# Shaping a minibinder for leucine-responsive regulatory protein

The starting design is a 66-residue minibinder that lays one strand alongside a strand of its target, the leucine-responsive regulatory protein from Alteromonadales, and rests a helix against the neighboring helical surface. All structures and binding outcomes here come from computation, not measurement.

Target sequence: MTNLVLDPTDFAILSLLQTHGRLSNQDLAAKVNLSPSPCSRRVKSLEEAGYINGYATLLNPEQFNLKLTVYIQVRLAKHASDVLNAFELFISEYDEVQECCLITGSEADYQLKVLVKDMEDYKEFLLNKLTTNPHIVGIQSSFVLKKVKSTTAIPMG

Starting binder: SNYLVEFDENRLSLSIDIEEDENGELSVKASAVFPAKGGEFSDEFKEQLMDIMEQLVEKWEKRIKQ

Structure prediction before any mutation:
């Protein structure tokens, strides 16, 4: 892991790229007052240093009728590391699961973010996928009523 | 089995838990909470959620009786 020291131009590049992922190198360079060659070198350095973790296209789930978001808290019978690791591997197989976090300060062990089309798909996931894990002893599903804010941008200060 | 249905203006949830009493006996407890106004979710949605809860309780009761 490299300890690249970022200057104001590097922060400007990161800020622009995290919200405008389709910017060409030429357009990015113009916006940060660089010529294309040094701009490209800075971006490459940021990628190699690990400040840029990758590139992804954000899709609109509603266009695919993925209209139901459910947060599911899961409690396991045991908290031994082998049980936790097995659960994590188990959950990784399901594309419906957008996030899985081990949490503290709750009776639950994991919080899942689940995205499905409707209640029938939620039923299928819950009854025939999630709850087939015999270590699960508690589930609380909370259905999203309103998505007030969702962003991939991080606060860089 | 213990089913609890509640109405709370700010919540929509489904919970199911396996609990152990002081004698070591296991039981299944389930609850559903629906928004008191009900306007954002159809009667069909509520019926589907109740059906899911009932089916899950049945499955878990069989699991703890084995």
């Amino acid at each position: 892991m490299t300890n690249l020291v970022l200057d104001p131009t590097d922060f400007a590049i990161l800020s622009l790229l995290q919200t405008h992922g389709r910017l060409s190198n030429q357009d990015l360079a113009a916006k940060v007052n660089l010529s294309p060659s040094p701009c490209s070198r800075r971006v490459k350095s940021l990628e190699e240093a690990g400040y840029i973790n990758g590139y992804a296209t954000l899709l609109n789930p509603e266009q695919f009728n993925l209209k139901l978001t459910v947060y599911i808290q899961v409690r396991l019978a045991k908290h031994a590391s082998d049980v936790l690791n097995a659960f994590e591997l188990f959950i990784s197989e399901y594309d419906e699961v957008q996030e899985c976090c081990l949490i503290t300060g709750s009776e639950a062990d994991y919080q899942l973010k689940v995205l499905v089309k409707d209640m029938e798909d939620y039923k299928e996931f819950l009854l025939n996928k999630l709850t087939t894990n015999p270590h699960i002893v508690g589930i609380q599903s909370s259905f999203v009523l309103k998505k007030v804010k969702s962003t991939t941008a991080i606060p860089m200060g | 089995s213990n089913y609890l249905v509640e109405f709370d203006e700010n919540r929509l949830s489904l919970s199911i838990d396996i609990e152990e009493d002081e004698n070591g006996e296991l039981s299944v407890k389930a609850s559903a909470v629906f928004p008191a106004k009900g306007g954002e979710f159809s009667d069909e949605f509520k019926e589907q959620l109740m059906d899911i809860m009932e089916q899950l309780v049945e499955k878990w009761e069989k699991r703890i009786k084995q």

Residues numbered up to 66 in this text belong to the binder, and higher numbers belong to the target. The binder's L12, L14, V-shaped side chains aside, pair through their backbones with target F143 and S141, and I16 and I18 continue the pairing with I139 and V137. D17 forms a salt bridge with R75. The binder helix runs from F45, against target M119, to W60 and R63, beside I136. From a loop, F41 leans on L145.

Each mutant is compared with the parent sequence, the best design so far. Its swaps carry forward only if it comes out ahead.

## The helix face and the paired strand

What happens when D17E, F45M, Q48E and L56K are made together?

Prediction: This mutant comes out far behind. Binder L56 sits against target L126, L127 and T131. Lysine adds a hydrogen bond to T131 but leaves L126, and a charge among those leucines is plausibly costly. E17 keeps its salt bridge but approaches the like-charged E107, and E48 only grazes M119, which M45 still meets. No single swap can be blamed.

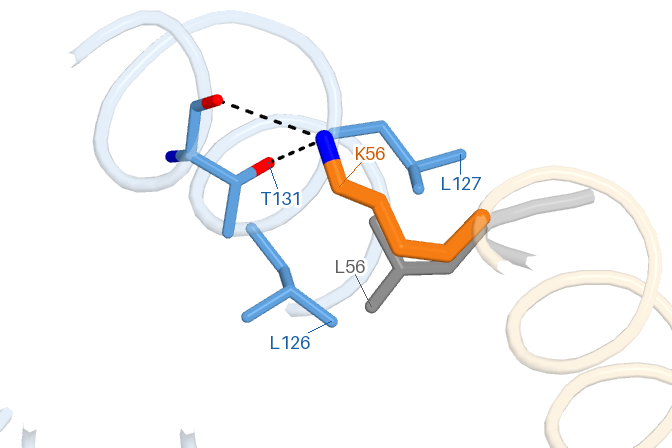
L56K beside target L126, L127 and T131, with the old side chain gray, the new one orange and target residues blue. In every panel, a dashed line is a polar contact in that particular model; some don't hold up in repeat predictions, and the text doesn't count them.

How does a mutant with L14T, E40I, F45W and D51Q fare?

Prediction: It comes out about level, so the parent sequence stays. T14 preserves the backbone bond to target S141, I40 settles against L145, and W45 reaches F143. Meanwhile, Q51 gives up the salt bridge to K123, and binder L12 loses its backbone bond to F143. The gains and losses may cancel, or each may matter little.

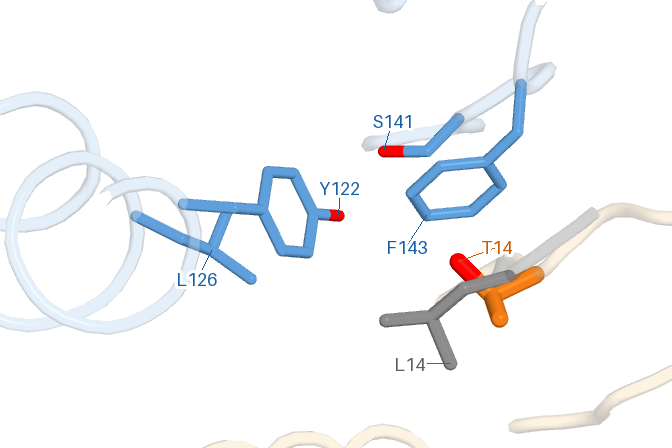
L14T with target Y122, L126, S141 and F143.

What does I16M do on its own?

Prediction: The swap is expected to hurt. This strand position keeps its backbone bond to target I139, but binder I18 loses its hydrogen bond to R75, and L56 replaces W60 against I139. Methionine lacks the branch near the backbone that suits isoleucine to strands, so it may hold this segment less steadily.

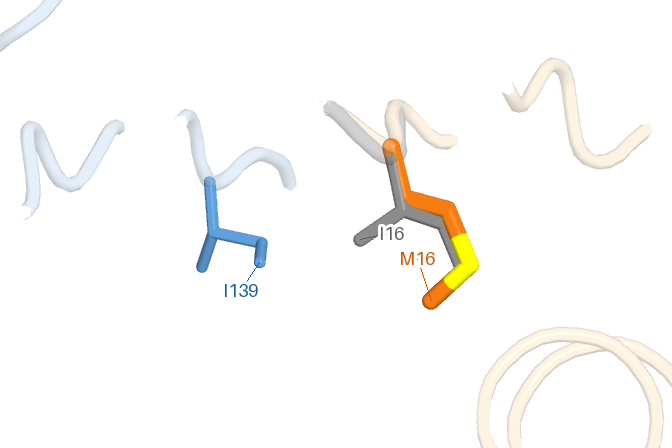
I16M next to target I139.

What about L49I, I52L, K59R and R63K, all in the helix?

Prediction: Together they are computed to be unfavorable. I49 and R59 keep their partners, and L52 extends to target L126 and L127. K63, however, loses arginine's hydrogen bond to the I136 backbone. That loss is a possible cause, though the altered hydrophobic shapes could also contribute.

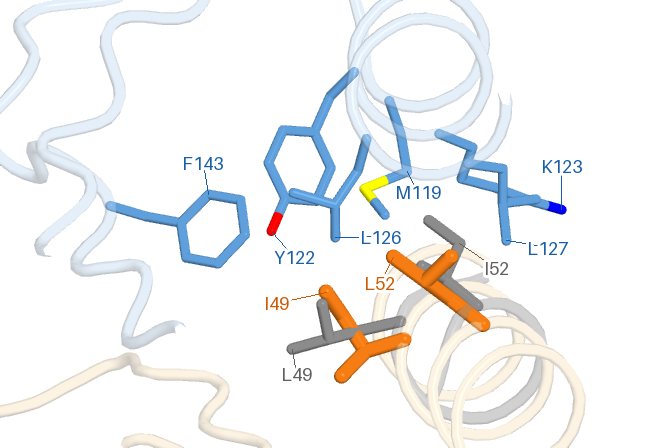
I52L and L49I facing target M119, Y122, K123, L126, L127 and F143.

Where do D17Y, F41M, L49M and W60Q leave the design?

Prediction: They are predicted to impair binding greatly. The broad ring of binder W60 covers target I136 through I139, whereas glutamine merely brushes T131. Y17 cannot form the R75 salt bridge, and M41 lets go of L145. M49 keeps its partners, so the cost probably lies among the other swaps.

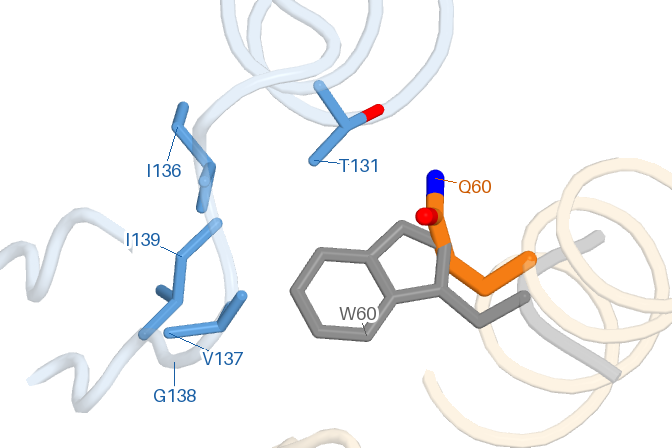
W60Q with target T131 and I136 through I139.

What is the effect of I16V alone?

Prediction: It is expected to help, and V16 enters the parent sequence. The backbone bond to target I139 remains, and binder K59 gains a hydrogen bond to the T131 backbone. L56 trades L126 for I139, which W60 leaves. A similar handover accompanies I16M, so it cannot by itself explain the gain. Valine may fit because it keeps the strand-friendly branch while taking less room.

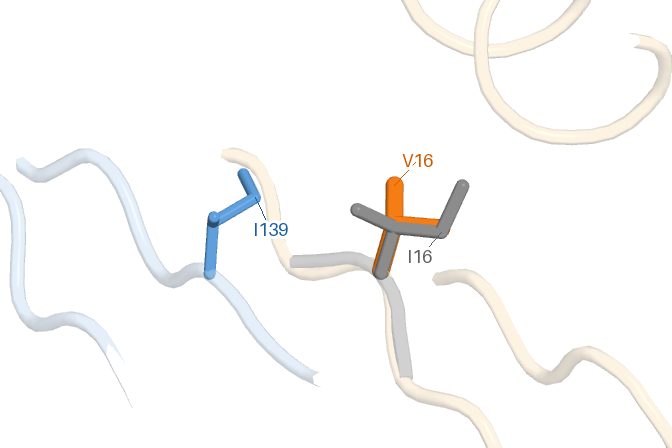
I16V next to target I139.

## Around target M119, F143 and L145

Does F45Q, early in the binder helix, change anything?

Prediction: The swap is computed to be about neutral and is not kept. Glutamine only skims target M119, and binder L49 also loses that contact, but F41 and I52 take it up. Neighbors seem able to cover for the missing ring.

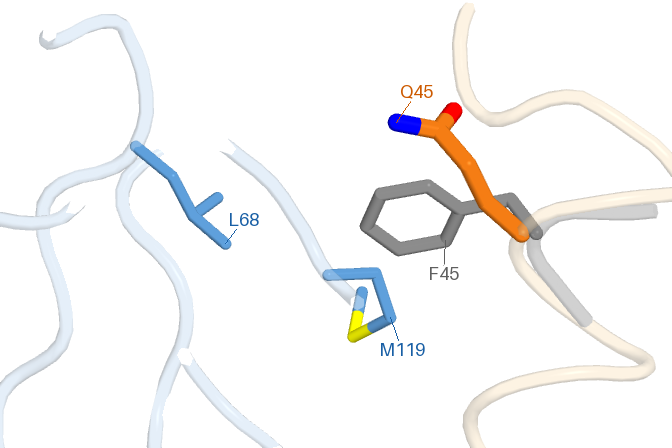
F45Q near target L68 and M119.

How does L12M fare at the start of the paired strand?

Prediction: Little difference is expected, and the parent sequence stands. Methionine retains both the backbone bond and the side-chain contact with target F143 while giving up L145. F143 appears to be this position's more important partner.

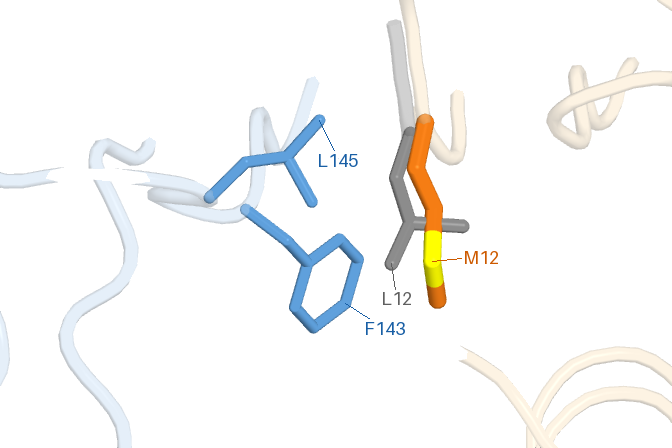
L12M beside target F143 and L145.

What comes of combining D17G, F41M, Q48W and K59T?

Prediction: The mutant falls behind. W48 spreads over target M119, E120 and K123, but G17 forfeits the R75 salt bridge, M41 leaves L145, and T59 loses the hydrogen bonds to L127 and T131. Glycine also tends to loosen strands. Any of these changes could contribute.

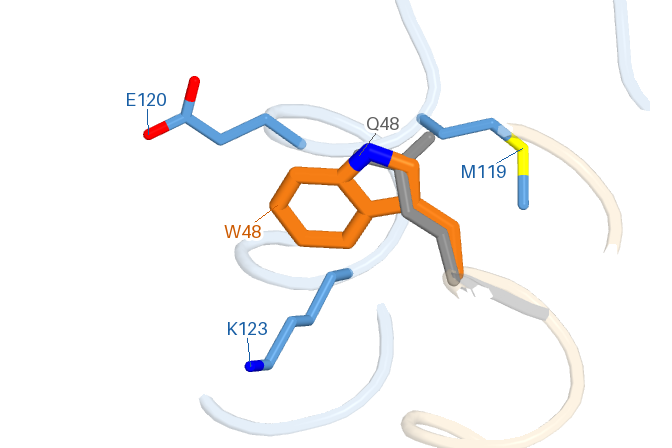
Q48W with target M119, E120 and K123.

Does A36T, in a binder loop, matter?

Prediction: Binding is expected to stay much the same, so the swap is set aside. Neither alanine nor threonine makes lasting contact with the target, which fits the neutral result.

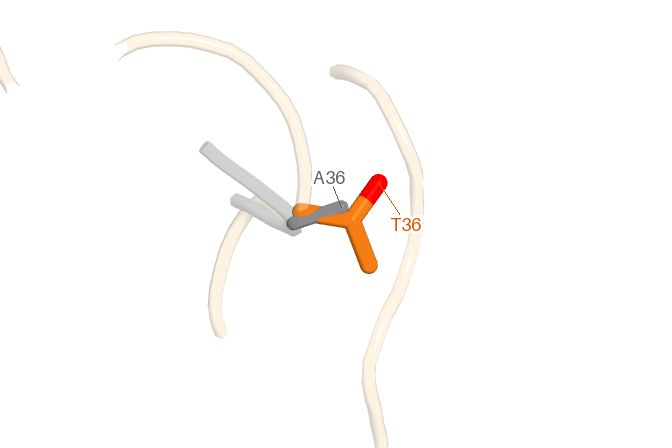
A36T, with no target residue near enough to draw.

What happens with N10Y, L12M, A36T and F45Q together?

Prediction: The combination is predicted to improve binding, and all four swaps join the parent sequence. Y10, in a loop, lightly meets target L145. M12 holds F143, Q45 rests on M119, and T36 stays clear of the target. Elsewhere, binder L14 gains contact with I139, E40 with L145, and F41 with F143. N10Y is the only swap not already found neutral alone, but it may depend on the others. The benefit could reflect a closer fit across this region.

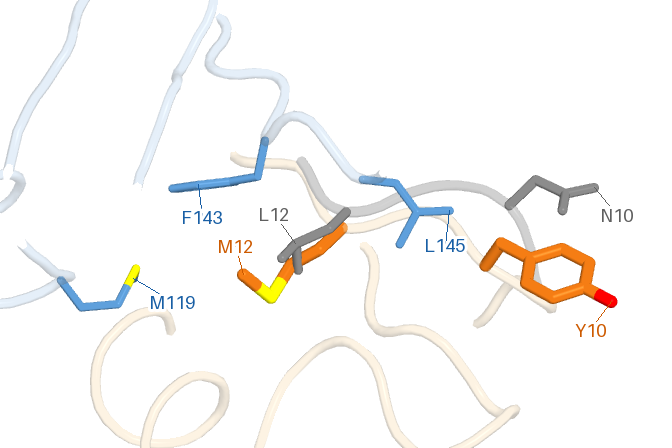
L12M and N10Y with target M119, F143 and L145.

What does Q48F do by itself?

Prediction: It is computed to be unfavorable. Glutamine at this helix position lies against target M119, and phenylalanine also reaches E120 and K123. Binder F41 and I52 gain contacts, while L56 loses hold of L126. The ring may cover charged groups without offering them hydrogen bonds, so a wider contact need not be a better one.

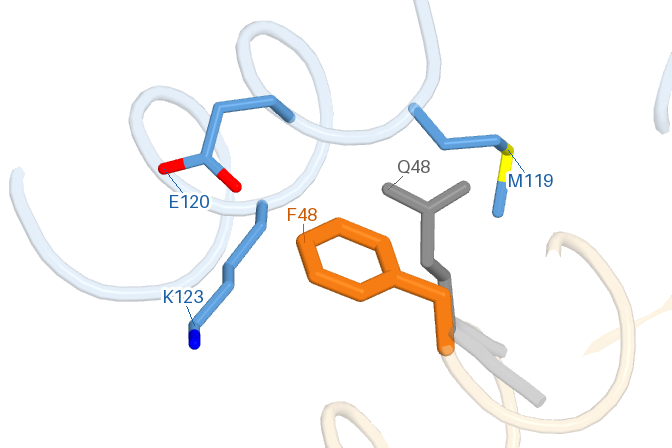
Q48F with target M119, E120 and K123.

## Strand side chains and the length of the helix

How do S13N, L49F, I52M and R63P work out?

Prediction: They are expected to hurt badly. N13 adds hydrogen bonds to target S141 and S142, F49 keeps M119 and F143, and M52 reaches L126 and L127. But P63 loses arginine's bonds to the P134 and I136 backbones, and binder E40 and F41 come away from L145. Proline may also fray the helix end, and the bulkier F49 may displace the loop.

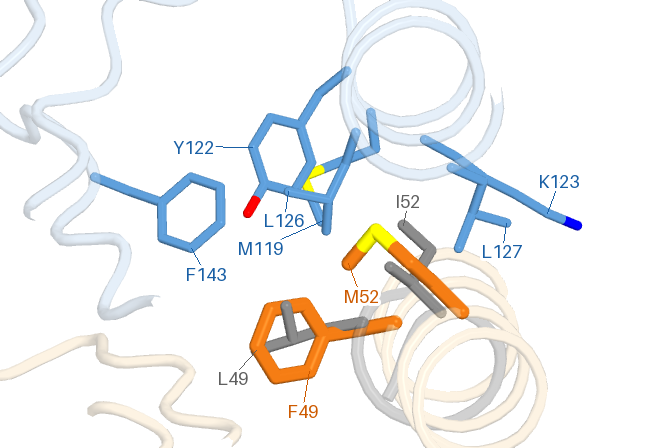
I52M and L49F facing target M119, Y122, K123, L126, L127 and F143.

What follows from S13F, L14I, D17T and L49Q?

Prediction: This mutant lands far behind the parent sequence. F13 meets target Q140, and I14 exchanges I139 for F143. T17 loses the R75 salt bridge, and binder M12 loses its backbone bond to F143. Q49 stays against M119 and F143, hydrophobic neighbors that probably suit a polar amide poorly.

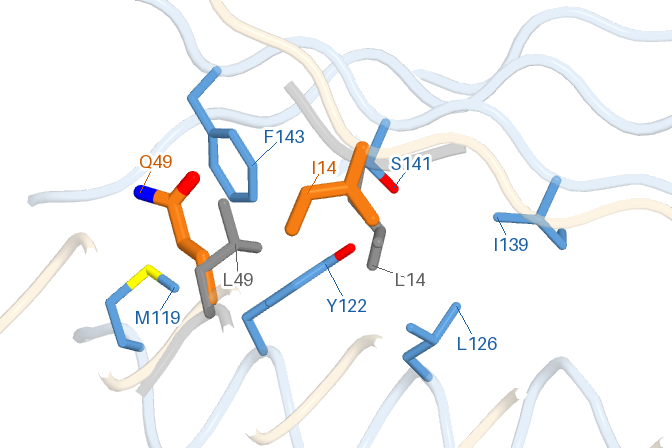
L14I and L49Q among target M119, Y122, L126, I139, S141 and F143.

And if the swaps are L14N, I18K, F41M and R63N?

Prediction: The set is computed to be strongly unfavorable. N14 and K18 keep their strand pairing, but N14 loses side-chain contact with target I139, and K18 loses the hydrogen bond to R75. M41 and N63 both disengage from the target. Backbone pairing alone seems unable to make up for these losses.

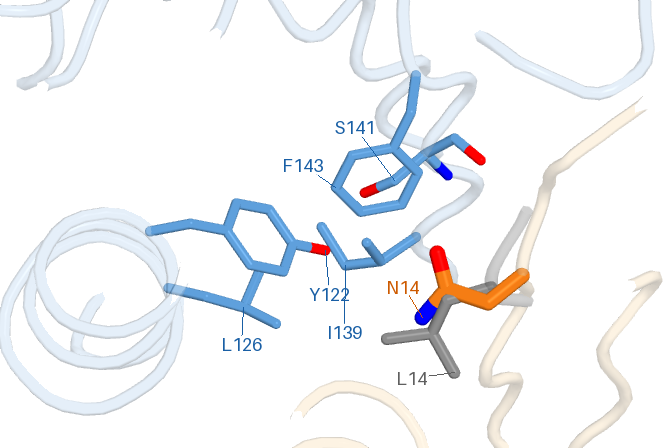
L14N with target Y122, L126, I139, S141 and F143.

How does the design respond to Y10H, S13I, D17E and D51L?

Prediction: It comes out roughly even, and the swaps are not adopted. H10 lies against target L145, I13 meets Q140, and E17 preserves the R75 salt bridge. L51 drops the bridge to K123. As with D51Q, that loss appears tolerable, at least alongside new contacts elsewhere.

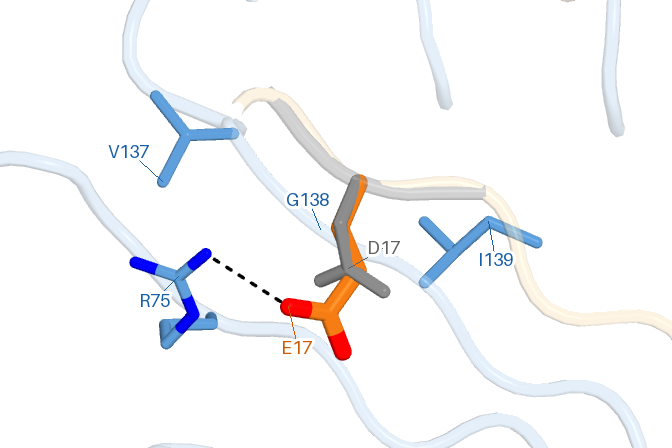
D17E beside target R75, V137, G138 and I139.

What do Q45M, L49K, Q55P and R63D do together?

Prediction: They are predicted to impair binding severely. The binder shifts on the target, and positions 45, 49 and 63 all lose steady contact, while M12 loses its backbone bond to F143. Lysine likely suits the hydrophobic site at M119 and F143 poorly. P55 still meets L127, but proline in mid-helix may distort the backbone.

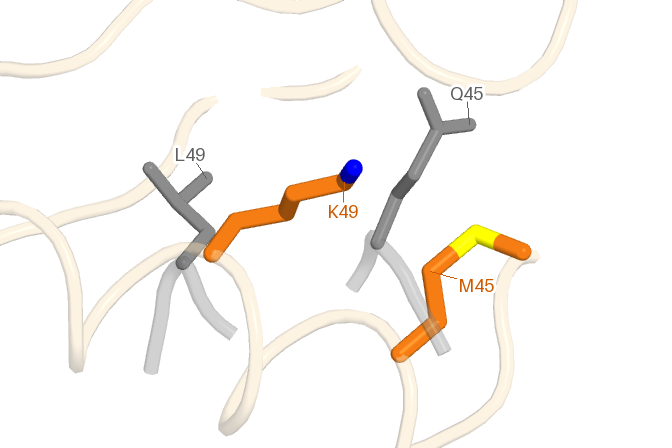
L49K and Q45M, with the old binder overlaid on the new pose and no target residue near enough to draw.

What is the result of S13L, I52M, K59R and R63L?

Prediction: The mutant comes out far behind. L13 meets target S142, and M52 extends to L126 and L127, but binder L56 loses L126 and I139. R59 keeps its bond to L127 but not those to T131, and leucine's side chain at 63 cannot hydrogen-bond to the target loop. Lost polar anchors and crowding of L56 are both plausible causes.

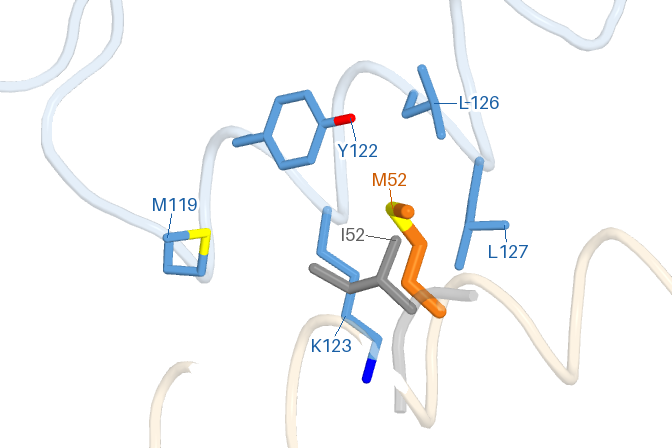
I52M facing target M119, Y122, K123, L126 and L127.

## The whole interface

The best design carries N10Y, L12M, I16V, A36T and F45Q. It comes out far ahead of the start in the prediction, and its interface is modelled with confidence.

Final binder: SNYLVEFDEYRMSLSVDIEEDENGELSVKASAVFPTKGGEFSDEQKEQLMDIMEQLVEKWEKRIKQ

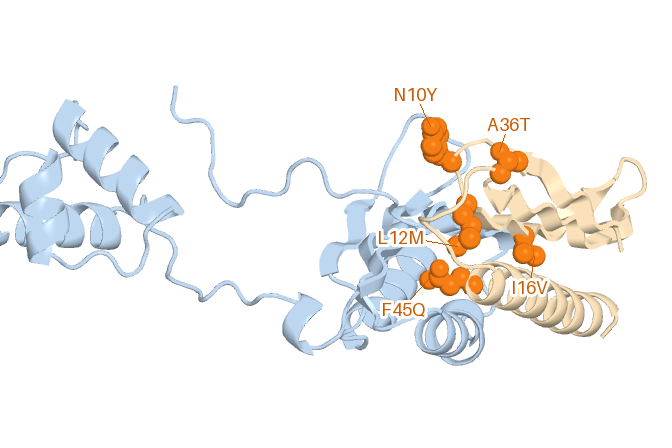
The final complex, with the target pale blue, the binder pale orange and side chains that differ from the start as orange spheres.

The predictions favor a binder strand paired with target V137 through F143, with leucine or methionine at 12 and a small, branched valine at 16. L14 and I18 add hydrophobic contact, though threonine at 14 is tolerated in one combination. An acidic residue at 17 suits R75, and an aromatic F41 covers F143 and L145.

Along the helix, they favor hydrophobic L49, I52, L56 and W60, with K59 and R63 hydrogen-bonding to the target backbone. Support for these, and for positions 14, 17, 18 and 41, comes from combined swaps, so their individual importance is inferred. Positions 36, 45 and 51 look more forgiving.

The predictions argue most directly against methionine at 16 and phenylalanine at 48. They also suggest avoiding charged or polar side chains at 49 and 56, proline in the helix, and extra hydrophobic contact gained at the expense of the R75 salt bridge or R63's hydrogen bonds.